# Side-chain requirements for a minibinder against a NIPSNAP domain

A binder for this site had to cover aromatic and aliphatic side chains while also satisfying the charged groups and exposed backbone beside them. The target was a NIPSNAP domain-containing protein from Alphaproteobacteria, and the site spanned helix, strand and loop. All structures and outcomes described here came from modelled complexes, and none was measured.

Target sequence: MIHELRVYHTAPKKLGQVVQRFEKHTIEIFKRLGIKPVGFWTVAIGEANDQLIYMIEWENLAERDQKWAAFLKDEEWQKVWAETDKDGPLVRYASNQILQPVLAQAIL

Starting binder sequence: GKLTEADRFIIYFAQHLIENGQLTPAVQAEVDEFAKKNAGNPLLELIVAAKGRPLSPAEQEKISEALSRFMQERRR

The two are predicted to dock like this:
């Protein structure tokens, strides 16, 4: 079991539209493809007010590579993305980290 | 207009860079083969220039902007 932490750095004033795209489309597409997000956050206190942060749970890297490639090739995703980004990108760039648990028994 | 099959591959390649900052060796090989048949596309040239290396945030943002322009041209 591994986790991927993803951060979208959104374009000015576009954070709400990115959240809405997840709510209306992306989560359903993830469900169809068997991709399991375990949380979504924005930054309440911190250095940035333009980030959507989310975490995905994977059994292993092979599952991640297969399903993430399937997501980026998905025709419904590409149509949704094309509509939401028609007037400029919603996401300027993203970062991701593949995480391994440590101190599992010390975490509540 | 409609997106061609070639357009969908270019979108797919660009999204790998935007979403992950790097192409895997397998996807880089797909890009290289695709580029042999599809010269002259400015977005594709940016993707080829990445050569599988990690992009900086500024480089990823450049890809995002180029992809947006690519899509706007397809709507004309």
């Amino acid at each position: 079991m591994i986790h991927e932490l993803r951060v979208y750095h959104t374009a000015p004033k576009k954070l709400g539209q990115v959240v809405q795209r997840f709510e209306k489309h992306t989560i359903e597409i993830f469900k169809r493809l068997g991709i399991k997000p375990v949380g979504f956050w924005t930054v309440a206190i911190g250095e940035a007010n333009d980030q959507l942060i989310y975490m995905i749970e994977w059994e292993n890297l092979a599952e991640r590579d297969q399903k993430w490639a399937a997501f980026l090739k998905d025709e419904e995703w590409q149509k949704v993305w094309a509509e939401t980004d028609k007037d400029g990108p919603l996401v300027r760039y993203a970062s991701n980290q593949i995480l391994q648990p440590v101190l599992a028994q010390a975490i509540l | 207009g409609k997106l061609t099959e070639a357009d969908r591959f270019i979108i797919y390649f660009a999204q790998h860079l935007i979403e992950n900052g790097q192409l895997t060796p397998a996807v880089q090989a797909e890009v290289d083969e695709f580029a042999k048949k599809n010269a002259g596309n400015p977005l594709l040239e940016l993707i080829v220039a990445a050569k599988g290396r990690p992009l900086s945030p500024a480089e990823q943002e450049k890809i995002s902007e180029a992809l947006s322009r690519f899509m706007q041209e397809r709507r004309r």

The 76-residue minibinder met the target through its first and fourth helices. Each design introduced one or two replacements into the best binder so far, the incumbent, and was compared with it.

## 1. Ile18 to Tyr and Ser64 to Trp

The backbone of binder Ile18, in helix 1, was hydrogen-bonded to that of target Ala94. Ser64, in helix 4, lay against target Pro89 and bonded to the backbone of Arg92. For Ile18 to Tyr with Ser64 to Trp, the predicted call was far worse. No reliable complex emerged. Large rings may have obstructed the close approach to the target's strand, although either could have been responsible.

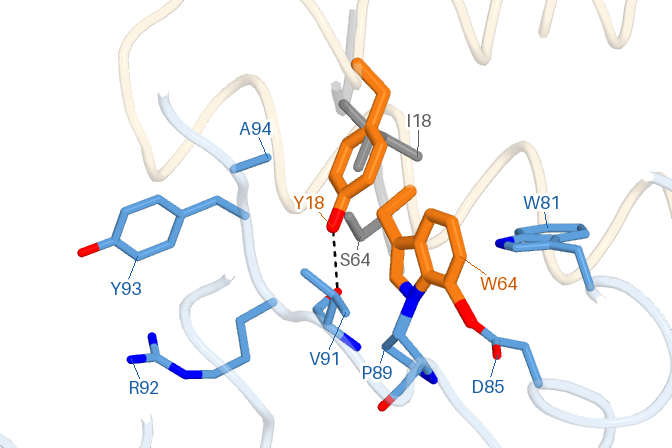
Ile18 to Tyr and Ser64 to Trp near target Pro89, Arg92 and Ala94, with old side chains in gray, new ones in orange and target residues in blue. Here and below, any dashes link polar atoms that lie close in one sampled model; the text counts only contacts that most of the models share.

## 2. Gln15 to Lys and Leu67 to Ile

Binder Gln15 touched target Leu72 and hydrogen-bonded to Trp77, while Leu67 rested on target Trp81. Gln15 to Lys with Leu67 to Ile appeared to impair predicted binding severely. The binder's placement became uncertain. A charge among hydrophobic residues or altered branching against Trp81 could each have been the cause.

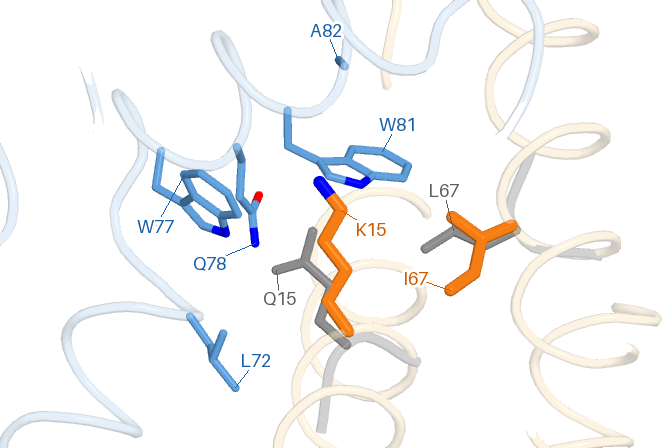
Gln15 to Lys and Leu67 to Ile, overlaid on the earlier pose, near target Leu72, Trp77 and Trp81.

## 3. Glu19 to Asp

Binder Glu19 formed a salt bridge with target Arg6, hydrogen-bonded to Arg6 and Tyr8, and lay against Tyr8 and Trp68. Glu19 to Asp probably weakened binding greatly, according to the prediction. No dependable pose was found. Aspartate kept the charge but was one methylene shorter, suggesting that the carboxylate needed its full reach.

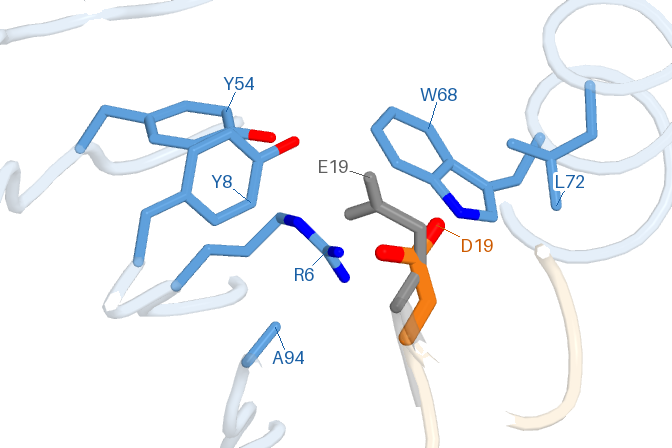
Glu19 to Asp beside target Arg6, Tyr8 and Trp68.

## 4. Arg8 to Gln and His16 to Asp

In helix 1, binder Arg8 paired with target Glu75 and hydrogen-bonded to Gln78 and the Lys73 backbone. His16 touched target Leu72. Arg8 to Gln with His16 to Asp drew a computed call of worse. Gln8 held no lasting contact, whereas Asp16 still met Leu72. Binder Gln15 gained a bond to target Gln78, which Ile11 ceased to touch. Losing the salt bridge was a plausible cause, but so was placing an acid against leucine.

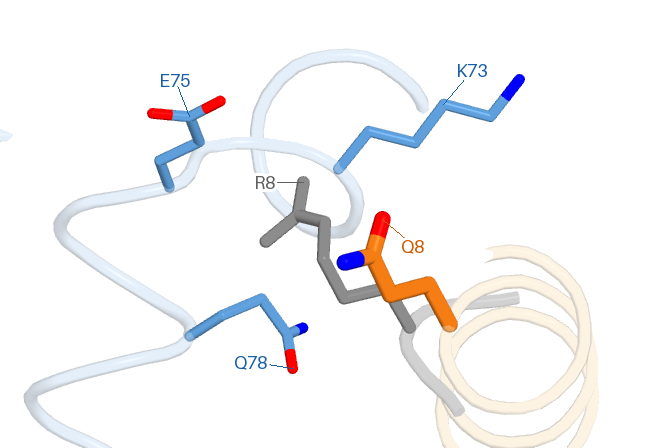
Arg8 to Gln near target Lys73, Glu75 and Gln78.

## 5. Asn20 to Ser

Binder Asn20 hydrogen-bonded to target Arg6 and Arg64. Asn20 to Ser appeared to improve predicted binding, and this design became the incumbent. Serine only grazed those arginines and target Asn96, so the contacts did not explain the gain. The smaller residue may have eased crowding beside binder Glu19.

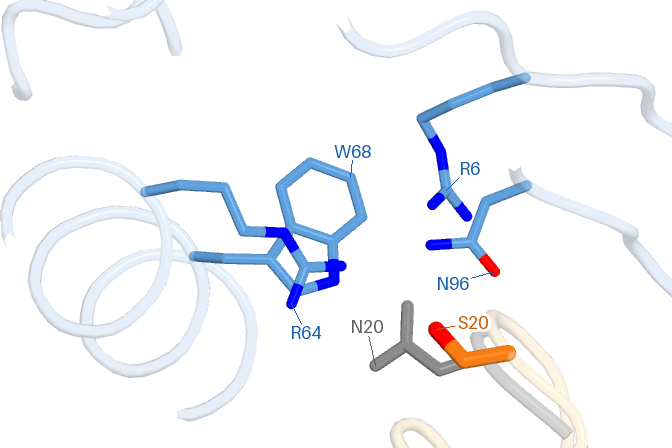
Asn20 to Ser near target Arg6, Arg64 and Asn96.

## 6. Leu67 to Phe

Binder Leu67, in helix 4, lay against target Trp81. Leu67 to Phe probably impaired binding, as modelled. Phenylalanine kept that contact, but its neighbours rearranged. Binder Ile11 and Gln15 gained contact with Trp81 and Arg8 bonded to the target's Lys73 backbone, while Met71 left Trp81 and Gln15 lost its bond to target Trp77. The ring may have fitted this shared surface less well than leucine.

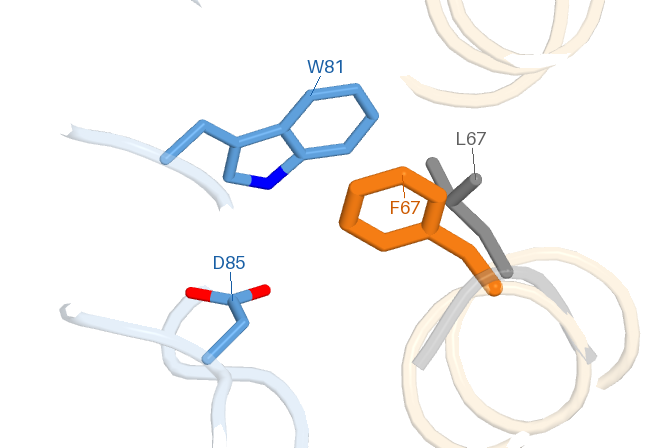
Leu67 to Phe beside target Trp81 and Asp85.

## 7. Arg8 to Glu and Glu19 to Asp

Binder Arg8 and Glu19 formed salt bridges with target Glu75 and Arg6, respectively. For Arg8 to Glu with Glu19 to Asp, the predicted verdict was much worse. The complex could not be modelled with confidence. Glu8 might have repelled Glu75, but Asp19 alone had already produced such a result, so the charge reversal could not be judged.

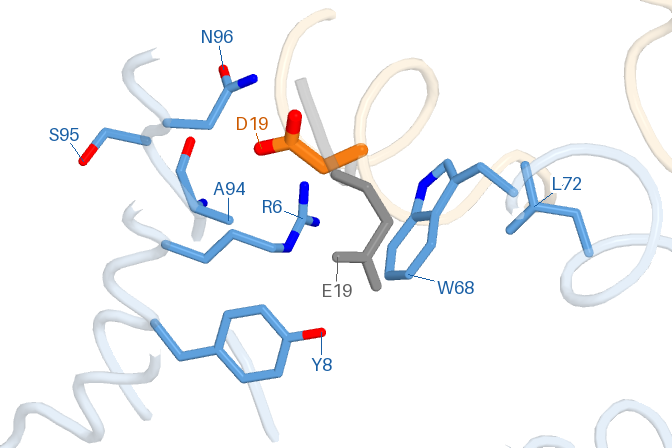
Glu19 to Asp near target Arg6, Tyr8 and Trp68.

## 8. Gln60 to Glu

Binder Gln60, in helix 4, lay on target Tyr93 and hydrogen-bonded to the Ala94 backbone. Gln60 to Glu appeared to impair binding heavily in the model. No trustworthy pose remained. Glutamate has nearly the same shape but is charged and lacks the amide donor, so it may have left the target's backbone unsatisfied.

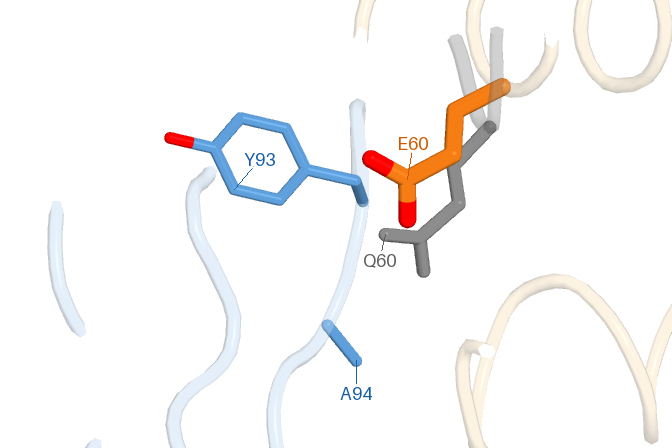
Gln60 to Glu, overlaid on the earlier pose, beside target Tyr93 and Ala94.

## 9. Ile11 to Lys

Binder Ile11, in helix 1, rested against target Gln78. Ile11 to Lys probably caused a large loss of predicted binding. The model gave no settled arrangement. Lysine may have removed a compact nonpolar contact and brought a charge too close to the target's helix.

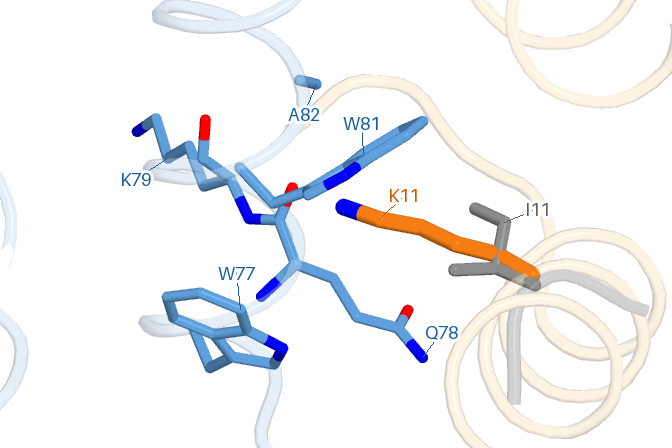
Ile11 to Lys, overlaid on the earlier pose, near target Trp77, Gln78 and Trp81.

## 10. Gln60 to Leu

The incumbent retained Gln60, with its contacts to target Tyr93 and the Ala94 backbone. Gln60 to Leu received a computed call of far worse. The binding geometry was unresolved. Since neither an acid nor a hydrocarbon could substitute, the likely requirement was a neutral side chain able to donate a hydrogen bond.

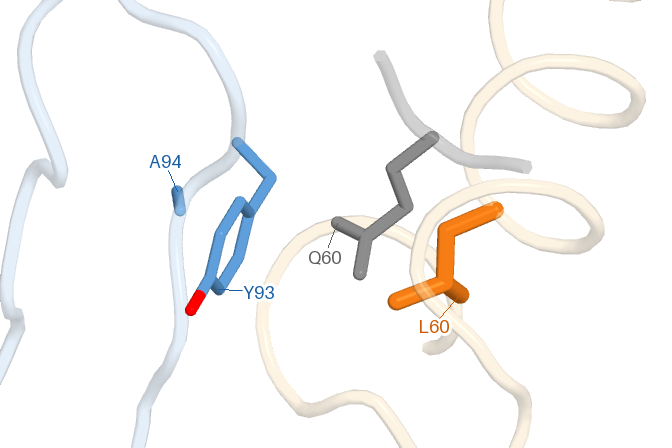
Gln60 to Leu beside target Tyr93 and Ala94.

## 11. Gln15 to Met and Met71 to Leu

Binder Gln15 touched target Leu72 and bonded to Trp77, while Met71, in helix 4, lay on target Trp81. Gln15 to Met with Met71 to Leu appeared to improve predicted binding greatly, and both replacements entered the incumbent.

Met15 contacted target Leu72, Trp77, Gln78 and Trp81, and Leu71 settled on Ala82. Binder Ile18 and Glu19 also reached Trp81, and Arg8 bonded to the target's Lys73 backbone, although Arg75 lost its bond to Ala82. Flexible, nonpolar methionine plausibly filled the hydrophobic patch, but the contributions of the two replacements were not separated.

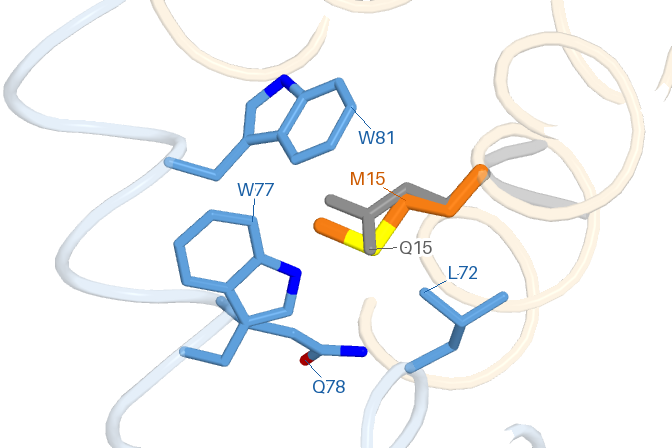
Gln15 to Met among target Leu72, Trp77, Gln78 and Trp81.

## 12. Met15 to Asn

Binder Met15 lay among target Leu72, Trp77, Gln78 and Trp81. Met15 to Asn probably impaired binding severely, on the computed evidence. No convincing complex formed. Asparagine, shorter than both glutamine and methionine and also polar, presumably could not cover this patch.

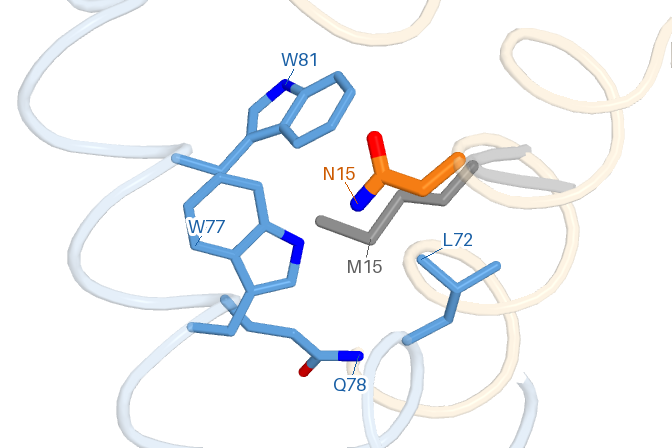
Met15 to Asn, overlaid on the earlier pose, near target Leu72, Trp77 and Trp81.

## 13. Ile18 to Met and Pro57 to Val

Binder Ile18 touched target Trp81 and shared a backbone hydrogen bond with Ala94, while Pro57 lay on target Tyr93. For Ile18 to Met with Pro57 to Val, the predicted call was far worse. Both new residues kept their aromatic partners, and binder Arg75 gained contact with target Ala82. However, the backbone bond disappeared and binder Glu19 left Trp81. Either replacement may have shifted the binder against the strand.

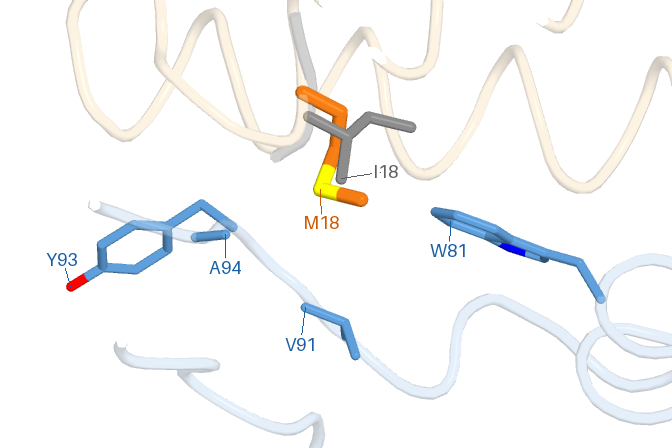
Ile18 to Met near target Trp81, Tyr93 and Ala94.

## 14. Arg75 to Lys

Near the end of helix 4, binder Arg75 paired with target Glu83 and touched Lys86. Arg75 to Lys appeared to have essentially no effect on predicted binding, and arginine was retained. Lysine kept the salt bridge and touched Ala82 instead of Lys86, suggesting that either cation served at this edge.

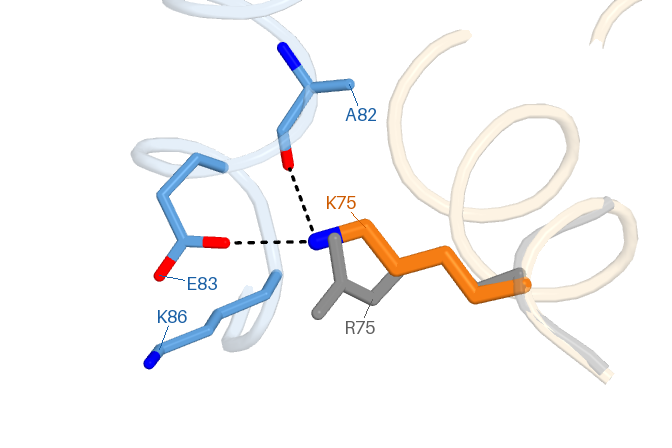
Arg75 to Lys near target Ala82, Glu83 and Lys86.

## 15. Met15 to Arg and Ser20 to Tyr

Binder Met15 covered the patch around target Trp77, while Ser20 merely brushed target Arg6, Arg64, Ala94 and Asn96. Met15 to Arg with Ser20 to Tyr probably weakened modelled binding greatly. Arg15 kept only Trp81, and Tyr20 met target Trp68. Binder Arg8 lost several contacts, although Glu30 paired with target Lys73 and Leu67 reached Pro89. Charge at position 15 or bulk at position 20 may have displaced helix 1.

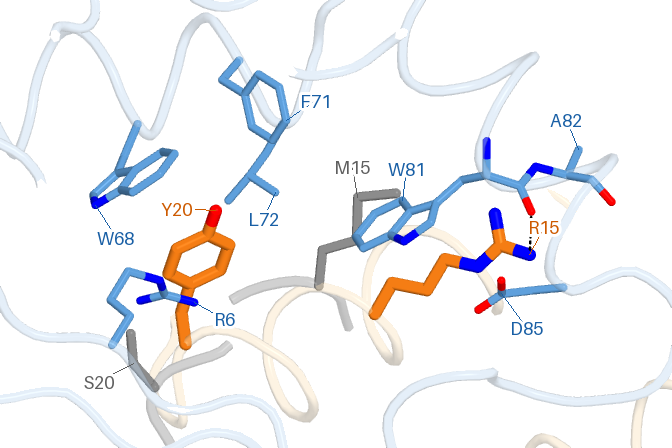
Met15 to Arg and Ser20 to Tyr near target Arg6, Trp68, Leu72 and Trp81.

## 16. Ser68 to Glu

Binder Ser68 lay against Gly88 and Pro89 of a target loop and bonded to the Asp85 backbone. The computed call for Ser68 to Glu was much worse. Glutamate touched and bonded to Gly88 only. Binder Leu71 gained target Trp81, but Ile18 and Glu19 lost it, and Ile18 lost its bond to target Ala94. A longer, charged residue beside this acidic loop may have levered the binder out of position.

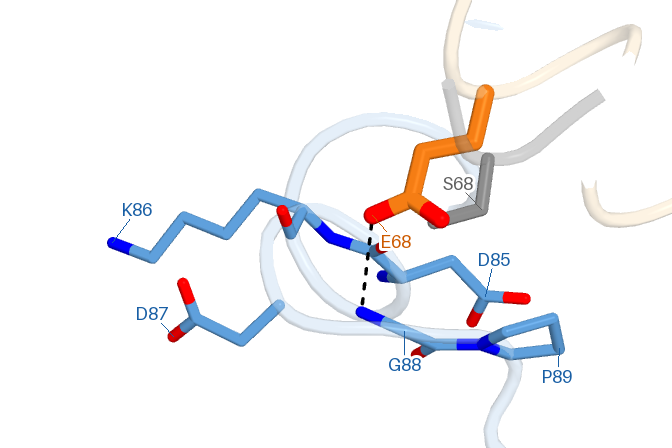
Ser68 to Glu beside target Asp85, Gly88 and Pro89.

## 17. Arg8 to Tyr and Leu67 to Trp

Binder Arg8 touched target Glu75 and bonded to Lys73 and Gln78, while Leu67 rested on target Trp81. Arg8 to Tyr with Leu67 to Trp appeared to impair predicted binding severely. Tyr8 only skimmed target Gln78 and Lys79. Trp67 contacted Trp81, Ala82 and Asp85, also bonding to the last. Yet binder Tyr12, Ile18 and Glu19 lost their links to target Ala69, Ala94 and Trp68, respectively. The bulky pair may have gained local contact at the expense of the seating of helix 1.

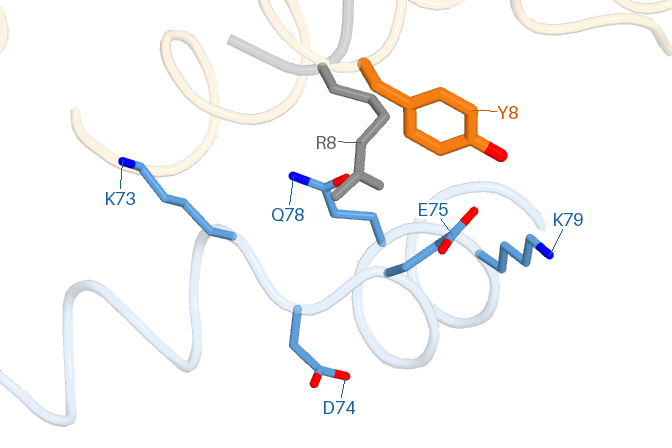
Arg8 to Tyr near target Glu75, Gln78 and Lys79.

## 18. Arg8 to Tyr and Ile11 to Leu

Binder Arg8 spanned target Lys73, Glu75 and Gln78, and Ile11 also touched Gln78. Arg8 to Tyr with Ile11 to Leu probably impaired binding, by prediction. Both new residues contacted Gln78, but position 8 lost its other partners. Among further shifts, binder Glu30 paired with target Lys73, while Ser68 left target Pro89 and Arg75 lost its salt bridge to Glu83. Tyrosine plausibly could not reproduce arginine's bonding, though Leu11 may have contributed.

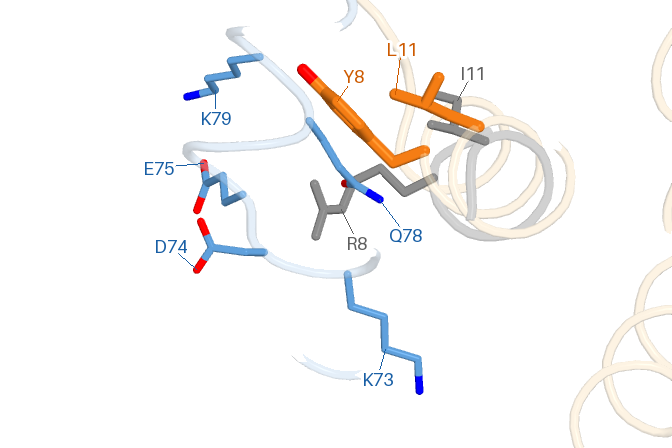
Arg8 to Tyr and Ile11 to Leu near target Lys73, Glu75 and Gln78.

## The final design and the requirements of the site

Design 11 was the best overall, carrying Gln15 to Met, Asn20 to Ser and Met71 to Leu. Its interface was modelled with confidence, and its predicted binding was far better than that of the starting binder.

Final binder sequence: GKLTEADRFIIYFAMHLIESGQLTPAVQAEVDEFAKKNAGNPLLELIVAAKGRPLSPAEQEKISEALSRFLQERRR

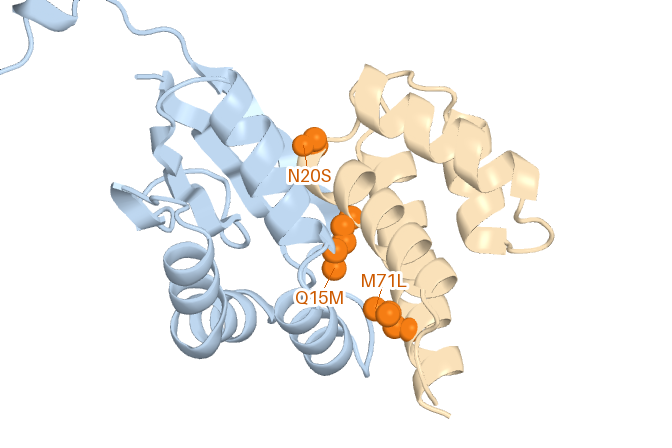
The whole final complex, with the target in pale blue, the binder in pale orange and side chains differing from the start as orange spheres.

The predictions favoured nonpolar coverage of the target's Leu72, Trp77, Trp81 and Ala82. Binder Met15 and Leu71, introduced together, supplied it alongside Ile18 and Leu67, with Ile11 against target Gln78. They disfavoured asparagine at position 15, lysine at 11 and phenylalanine at 67. Cations at 15 and tryptophan at 67 also fared poorly, though only in paired replacements.

The favoured polar contacts were exacting. Binder position 19 called for the length of glutamate to reach target Arg6 and Tyr8, and position 60 for the amide of glutamine at the Ala94 backbone. Every design lacking binder Arg8 was predicted to bind less well, although each carried a second replacement. Position 75 accepted arginine or lysine opposite target Glu83.

Finally, the predictions favoured small serines at binder positions 20 and 68, and less certainly at 64. The changes to avoid were those that added bulk or charge at these close approaches, or that disturbed the backbone hydrogen bond between binder Ile18 and target Ala94.